# Substitutions in a minibinder against ParE

The target is plasmid stabilization protein ParE from Alphaproteobacteria.

Target sequence: MRLVFLASSAPDLRWFKTYYIRAFPEGKAMAEKRFLAVQHLLKANPHIGHPSQKVEGAREHHVARTPFTVIYRVMADRIEILRILDMRSDWAGEDGEPGGTG

Starting binder: QEKYYDVDSEILTRLFFVLSDANPSDIDKLADNVEKVLKESKVSKKKIKKLVKFILSSSYEELDEKFLDIIASALKEN

Modelled complex:
Amino acid sequence: MRLVFLASSAPDLRWFKTYYIRAFPEGKAMAEKRFLAVQHLLKANPHIGHPSQKVEGAREHHVARTPFTVIYRVMADRIEILRILDMRSDWAGEDGEPGGTG
Amino acid sequence: QEKYYDVDSEILTRLFFVLSDANPSDIDKLADNVEKVLKESKVSKKKIKKLVKFILSSSYEELDEKFLDIIASALKEN
């Protein structure tokens, strides 16, 4: 089963590149590794995420050790990534320090 | 019904990070790194040459803005 990005995810990818690289203490290689790992996980276990309340027919999976959640949909012949959301803007809590402070 | 980039997501991801790690003033190195990813992903020599040629004739700003579309067009399945 192949995995593809929807055009709807393009703005998220640009934001992910800009923000995640700046915020990720171990740099670009770790960010890429984690993002590839989640793709492998979804291919192996398409229903691992929970049903989305944001997008009908979609599922959500949190990318481990990142603030990002992937919204994806399982089709008959492929998995589609619809969005990559930064959930820290929606969280209230102790691990949600503002990105603008050192 | 929704449009998607008709290219393997792992190839697209690896190339996206190659672009994000690129020095904007060194397009030659960007092209070399793109070629390396494509060879490792077993993309055909014809498609590799097409994409590399396009990169070498483009500005970084064009590539950054349109990279997903450029990759998908060059590497389209079938």

All structures and changes in binding described here come from prediction, not experiment.

## 1. What does phenylalanine in place of binder Ala72 do?

Result: It is expected to hurt, so the starting design remains the running best. Neither side chain at this helix 4 position keeps a lasting hold on the target, and the contacts do not explain the loss.

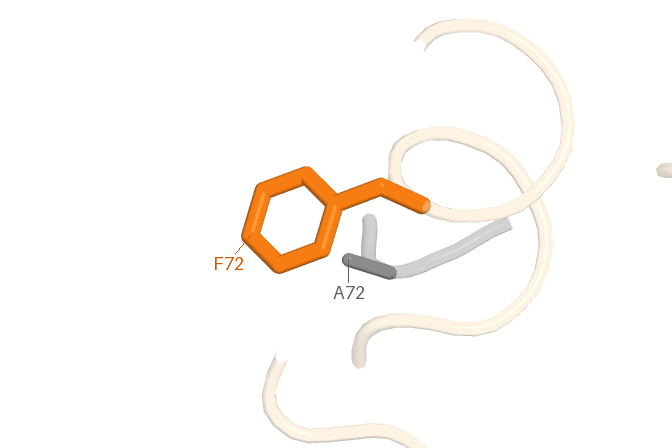
Phenylalanine (new side chains are orange) in place of Ala72 (old ones are gray), with no target residue (blue) near enough to draw. The close-ups each come from a single predicted structure, whose polar contacts are dashed; the text goes by what most predictions agree on, which may be fewer bonds.

## 2. What about phenylalanine in place of binder Tyr4, with glutamate in place of Ser9?

Result: The modelled interface deteriorates. In the binder's opening loop, Phe4 still lies against target Val4 and Leu6 but loses Arg78. In helix 1, Glu9 gives up serine's hydrogen bonds to target Leu3 and Gln39. It forms a salt bridge with target Lys43, while binder Asp8 loses its own. Either substitution could be responsible.

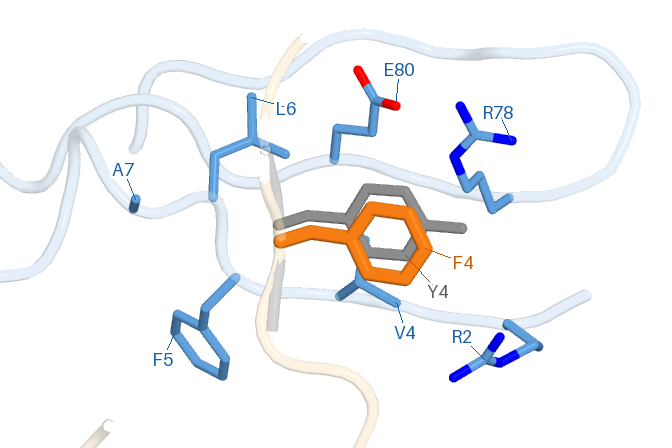
Phenylalanine in place of Tyr4, near target Val4, Leu6 and Arg78.

## 3. How does valine in place of binder Phe16 fare with methionine in place of Leu68?

Result: Predicted binding is essentially unchanged, and neither is kept. Val16, in helix 1, trades target Leu13 and Lys17 for target Phe16. Met68, in helix 4, preserves leucine's contacts with target Ala10 and Leu13. Binder Phe67 now reaches target Leu13, Arg14 and Lys17, perhaps covering for the missing ring.

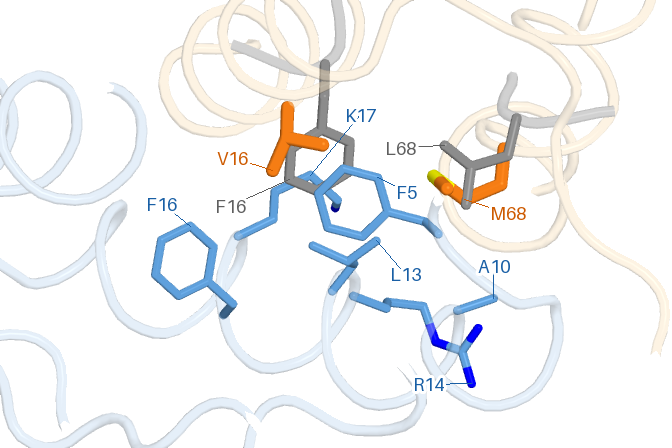
Valine in place of Phe16 and methionine in place of Leu68, near target Ala10, Leu13, Phe16 and Lys17.

## 4. What happens with lysine in place of binder Tyr5?

Result: It is predicted to diminish binding sharply. Tyr5, in the opening loop, forms a backbone hydrogen bond with target Phe5 and rests against Phe5, Leu6, Ala7 and Ala10. Lysine merely grazes target Arg2 and Val4, and binder Lys3 loses its backbone bond to target Ala7. A flexible, charged chain seems a poor fit for this nonpolar patch.

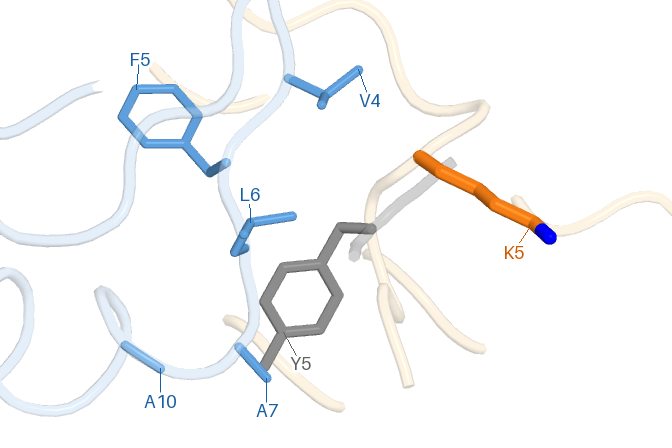
Lysine in place of Tyr5, near target Phe5, Leu6, Ala7 and Ala10.

## 5. What about leucine in place of both binder Tyr4 and Asp8?

Result: The pair is expected to hurt badly. These loop positions lose the ring that lay against target Val4, Leu6 and Arg78 and the charge that paired with target Lys43. The candidate cannot be placed reliably on the target, so its contacts are unknown and the cause is uncertain.

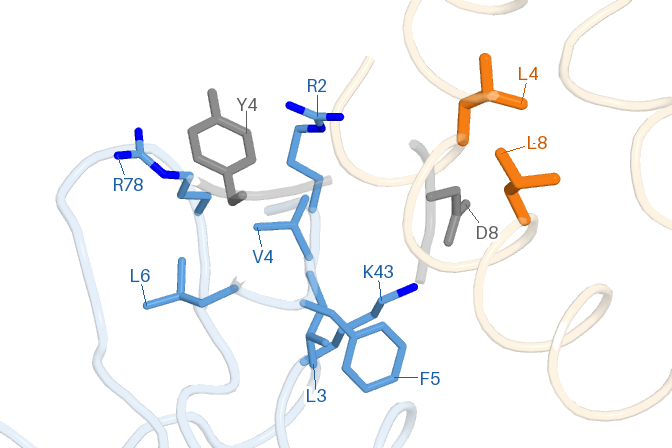
Leucines in place of Tyr4 and Asp8, overlaid on the earlier pose near target Val4, Leu6, Lys43 and Arg78.

## 6. What does isoleucine in place of binder Tyr5 do?

Result: It is expected to reduce affinity, though less than lysine. Isoleucine keeps the backbone bond to target Phe5 but loses tyrosine's packing from Phe5 to Ala10. Being nonpolar is apparently not enough here, and the ring's breadth probably matters.

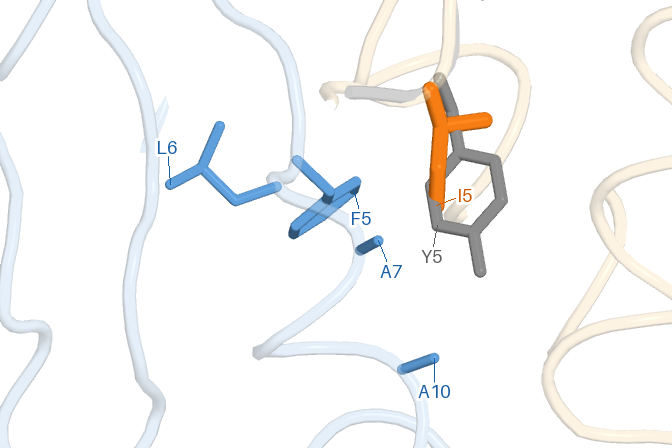
Isoleucine in place of Tyr5, near target Phe5, Leu6, Ala7 and Ala10.

## 7. How does alanine in place of binder Asp8 fare with phenylalanine in place of Glu65?

Result: The modelled interface deteriorates severely, leaving no trustworthy placement. Alanine cannot make Asp8's salt bridge to target Lys43. Glu65, in helix 4, only brushed target Arg14, though its charge may suit that neighbor. The two effects cannot be separated.

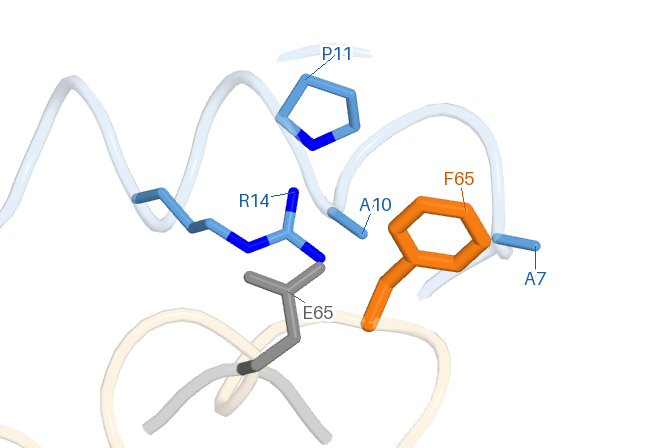
Phenylalanine in place of Glu65, overlaid on the earlier pose near target Ala7, Ala10, Pro11 and Arg14.

## 8. What about tyrosine in place of binder Ser9, with glutamate in place of Asp64?

Result: Together they are predicted to diminish binding. Glu64, in helix 4, preserves the salt bridge with target Lys17. Tyr9 reaches target Phe35 but loses serine's hydrogen bonds to Leu3 and Gln39, while binder Asp8 and Glu10 also lose polar contacts. The ring may crowd this spot, although it is not tested alone.

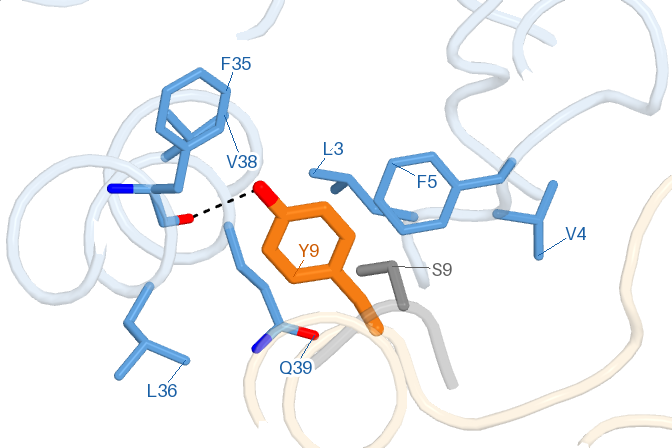
Tyrosine in place of Ser9, near target Leu3, Phe5, Phe35 and Gln39.

## 9. What happens with glycine in place of binder Ser9?

Result: It is expected to enhance affinity, and this candidate becomes the running best. Glycine keeps only the backbone-to-backbone bond with target Leu3, shedding serine's other contacts, and binder Asp8 loses its bridge to target Lys43. The contacts alone do not explain the gain. Having no side chain may let helix 1 settle against the target's strand, which would fit the poorer candidates carrying glutamate or tyrosine here.

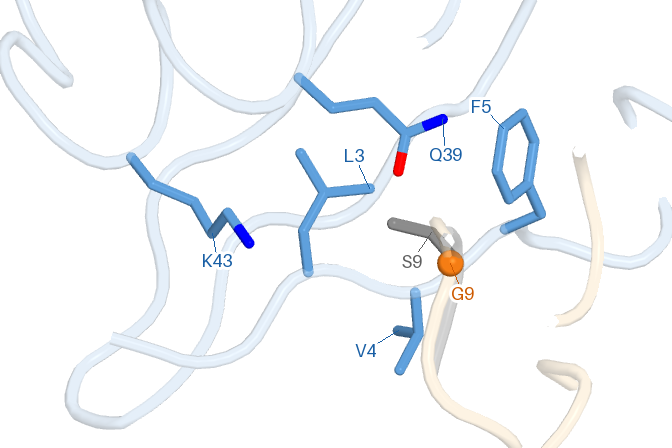
Glycine in place of Ser9, near target Leu3, Phe5, Gln39 and Lys43.

## 10. How does lysine in place of binder Tyr5 fare with phenylalanine in place of Ala72?

Result: The combination is expected to reduce affinity greatly. Lys5 loses its predecessor's backbone bond and sits near the like-charged target Arg78. Binder Glu2 and Lys3 lose their links to target Arg73 and Ala7, respectively. Phe72 now meets target Phe5, Ala7 and Ala10, where tyrosine lay, but that apparently cannot make up for a dislodged loop.

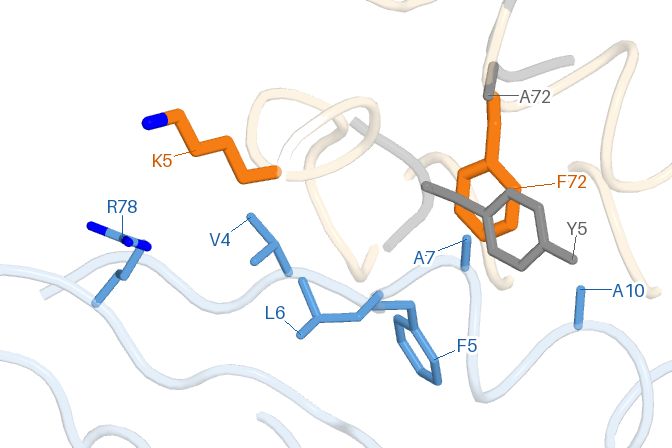
Lysine in place of Tyr5 and phenylalanine in place of Ala72, with the old binder overlaid on the new pose near target Phe5, Ala7, Ala10 and Arg78.

## 11. What does phenylalanine in place of binder Ala72 do alone, in the Gly9 design?

Result: It is again expected to hurt. With Tyr5 present, the new ring finds no stable partner on the target. Binder Asp8 regains target Lys43 and binder Glu2 slips off target Leu6, shifts that offer no clear explanation.

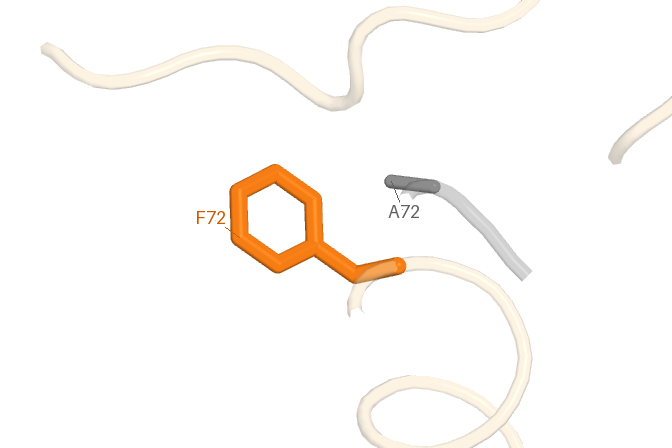
Phenylalanine in place of Ala72, with no target residue near enough to draw.

## 12. What about arginine in place of binder Phe17?

Result: It is predicted to diminish binding. In the running best, this helix 1 ring nestles among target Phe16, Lys28, Ala31, Glu32 and Phe35. Arginine gains a salt bridge to Glu32 but loses Ala31 and both aromatic partners. The charge pair seems worth less than the nonpolar packing it replaces.

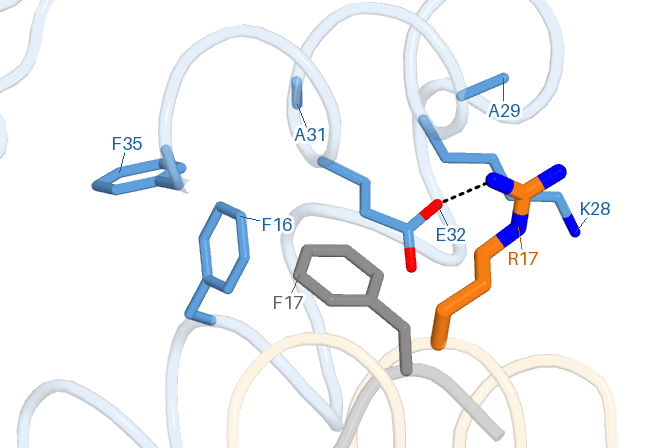
Arginine in place of Phe17, near target Phe16, Lys28, Ala31, Glu32 and Phe35.

## 13. What happens with tyrosine in place of binder Phe17?

Result: The modelled interface deteriorates. Tyrosine keeps most of the ring's contacts and hydrogen-bonds to the backbone of target Glu32, but loses target Phe35. As with arginine, a new polar bond comes at that residue's expense, suggesting the site prefers a wholly nonpolar ring.

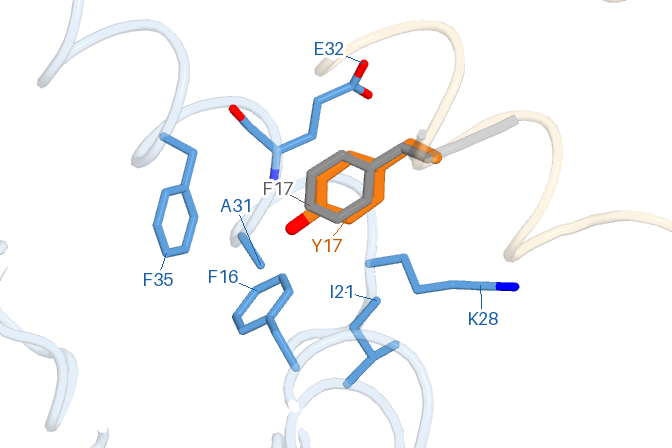
Tyrosine in place of Phe17, near target Phe16, Ala31, Glu32 and Phe35.

## 14. How does glutamine in place of binder Leu19 fare with leucine in place of Val37?

Result: The pair is predicted to boost binding, and both join Gly9 in the running best. Leu19, in helix 1, only skimmed target Lys17, whereas glutamine's amide hydrogen-bonds to it. Position 37, in helix 2, has no lasting target contact before or after. Binder Phe17 also gains target Ile21, binder Tyr60 bonds to target Arg22, and binder Asp64 adds a backbone bond to Lys17. Gln19 offers the more direct explanation, but neither substitution is tested alone.

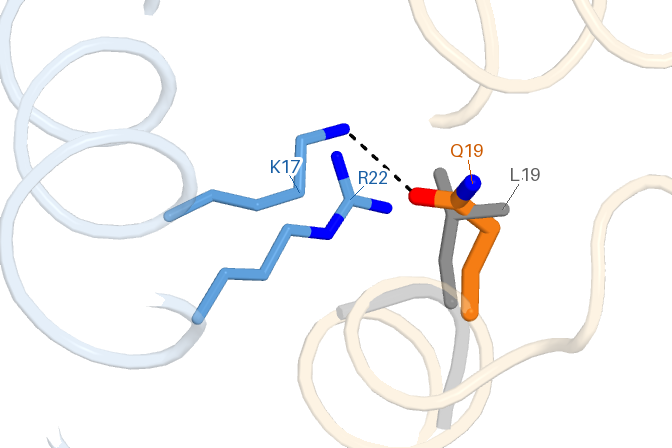
Glutamine in place of Leu19, near target Lys17 and Arg22.

## 15. What does aspartate in place of binder Glu65 do?

Result: It is expected to hurt considerably, despite keeping the charge. Glutamate lightly touched target Arg14, while the shorter aspartate skims Ala7 and Ala10. Binder Phe17 loses target Ile21 and Phe35, and binder Ser20 loses target Lys17. Aspartate is less favorable in helices and may unsettle helix 4, but the local contacts do not explain so large a loss.

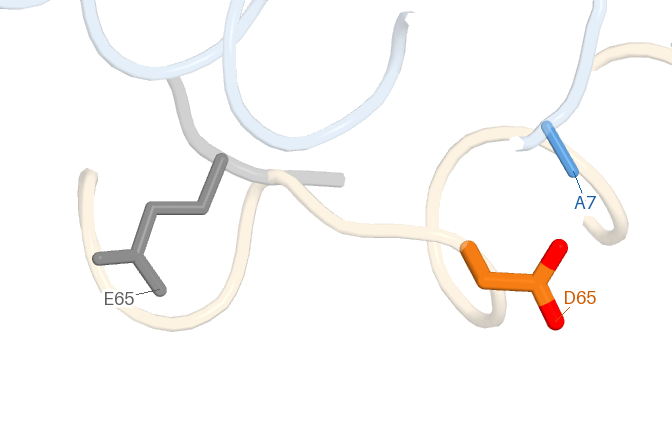
Aspartate in place of Glu65, with the old binder overlaid on the new pose near target Ala7.

## 16. What about phenylalanine in place of binder Gln19?

Result: It is expected to reduce affinity. The ring cannot make glutamine's hydrogen bond and, like the original leucine, only grazes target Lys17. Binder Glu2, Phe67 and Leu68 gain packing, yet the outcome suggests that this lysine is better met with a polar group at position 19.

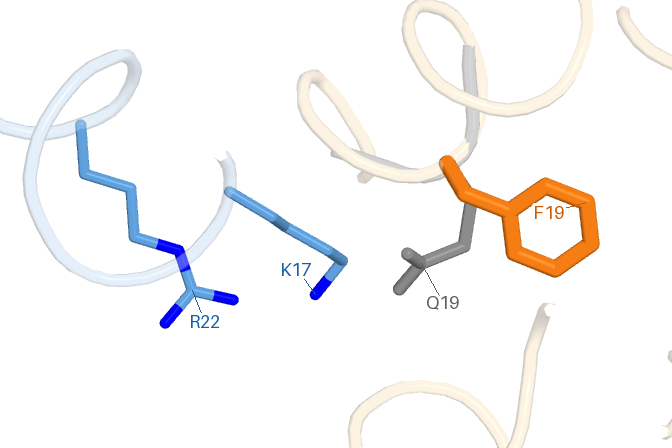
Phenylalanine in place of Gln19, near target Lys17 and Arg22.

## 17. How does lysine in place of binder Tyr5 fare with glutamate in place of Leu68?

Result: The modelled interface deteriorates markedly. Lys5 again loses the backbone bond to target Phe5, and binder Glu2 and Lys3 let go of target Arg73 and Ala7. Glu68 gives up leucine's contact with target Ala10 and only brushes Leu13, Arg14 and Lys17. Lysine alone was very costly earlier, so glutamate's share is unclear.

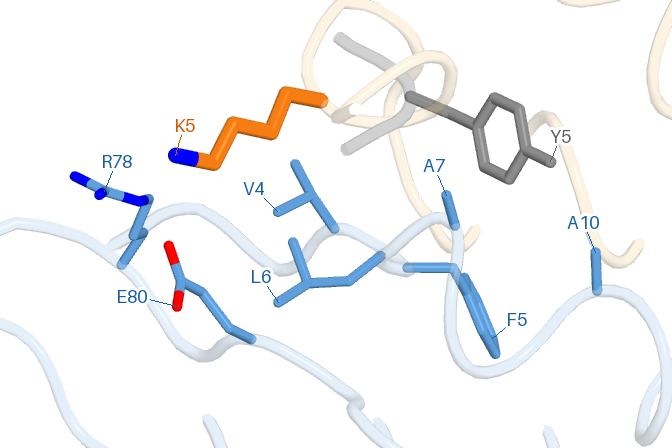
Lysine in place of Tyr5, near target Phe5, Leu6, Ala7 and Arg78.

## What does ParE want from a binder?

The best design overall is candidate 14, carrying glycine in place of Ser9, glutamine in place of Leu19 and leucine in place of Val37. Its interface is modelled with confidence, and it is predicted to bind far better than the starting design.

Final binder: QEKYYDVDGEILTRLFFVQSDANPSDIDKLADNVEKLLKESKVSKKKIKKLVKFILSSSYEELDEKFLDIIASALKEN

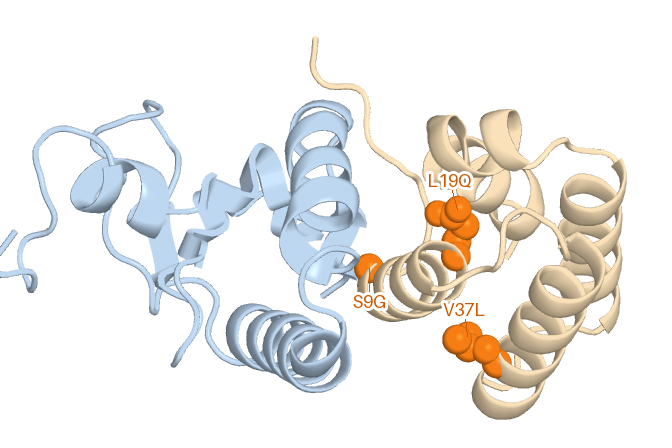
The final complex, with the target pale blue, the binder pale orange and the substituted side chains as orange spheres.

The predictions favor an opening loop held along the target by backbone bonds, from binder Lys3 to target Ala7 and from binder Tyr5 to target Phe5. Position 5 does best with its aromatic ring. Binder Tyr4 covers target Val4, Leu6 and Arg78, while binder Glu2 and Asp6 pair with target Arg73 and Arg2.

In helix 1, they favor glycine at position 9 against target Leu3, phenylalanine at 17 between target Phe16 and Phe35, and a hydrogen-bonding glutamine at 19 beside target Lys17. In helix 4, an acidic side chain at 64 meets target Lys17 and Arg22, and a nonpolar one at 68 meets target Ala10.

They disfavor lysine or isoleucine at binder position 5, polar groups at 17, aspartate at 65 and phenylalanine at 19 or 72. Larger residues at 9 and loss of Tyr4 or Asp8 also look risky, though these appear only in paired substitutions. At position 17 especially, a new salt bridge or hydrogen bond is not expected to repay lost nonpolar packing.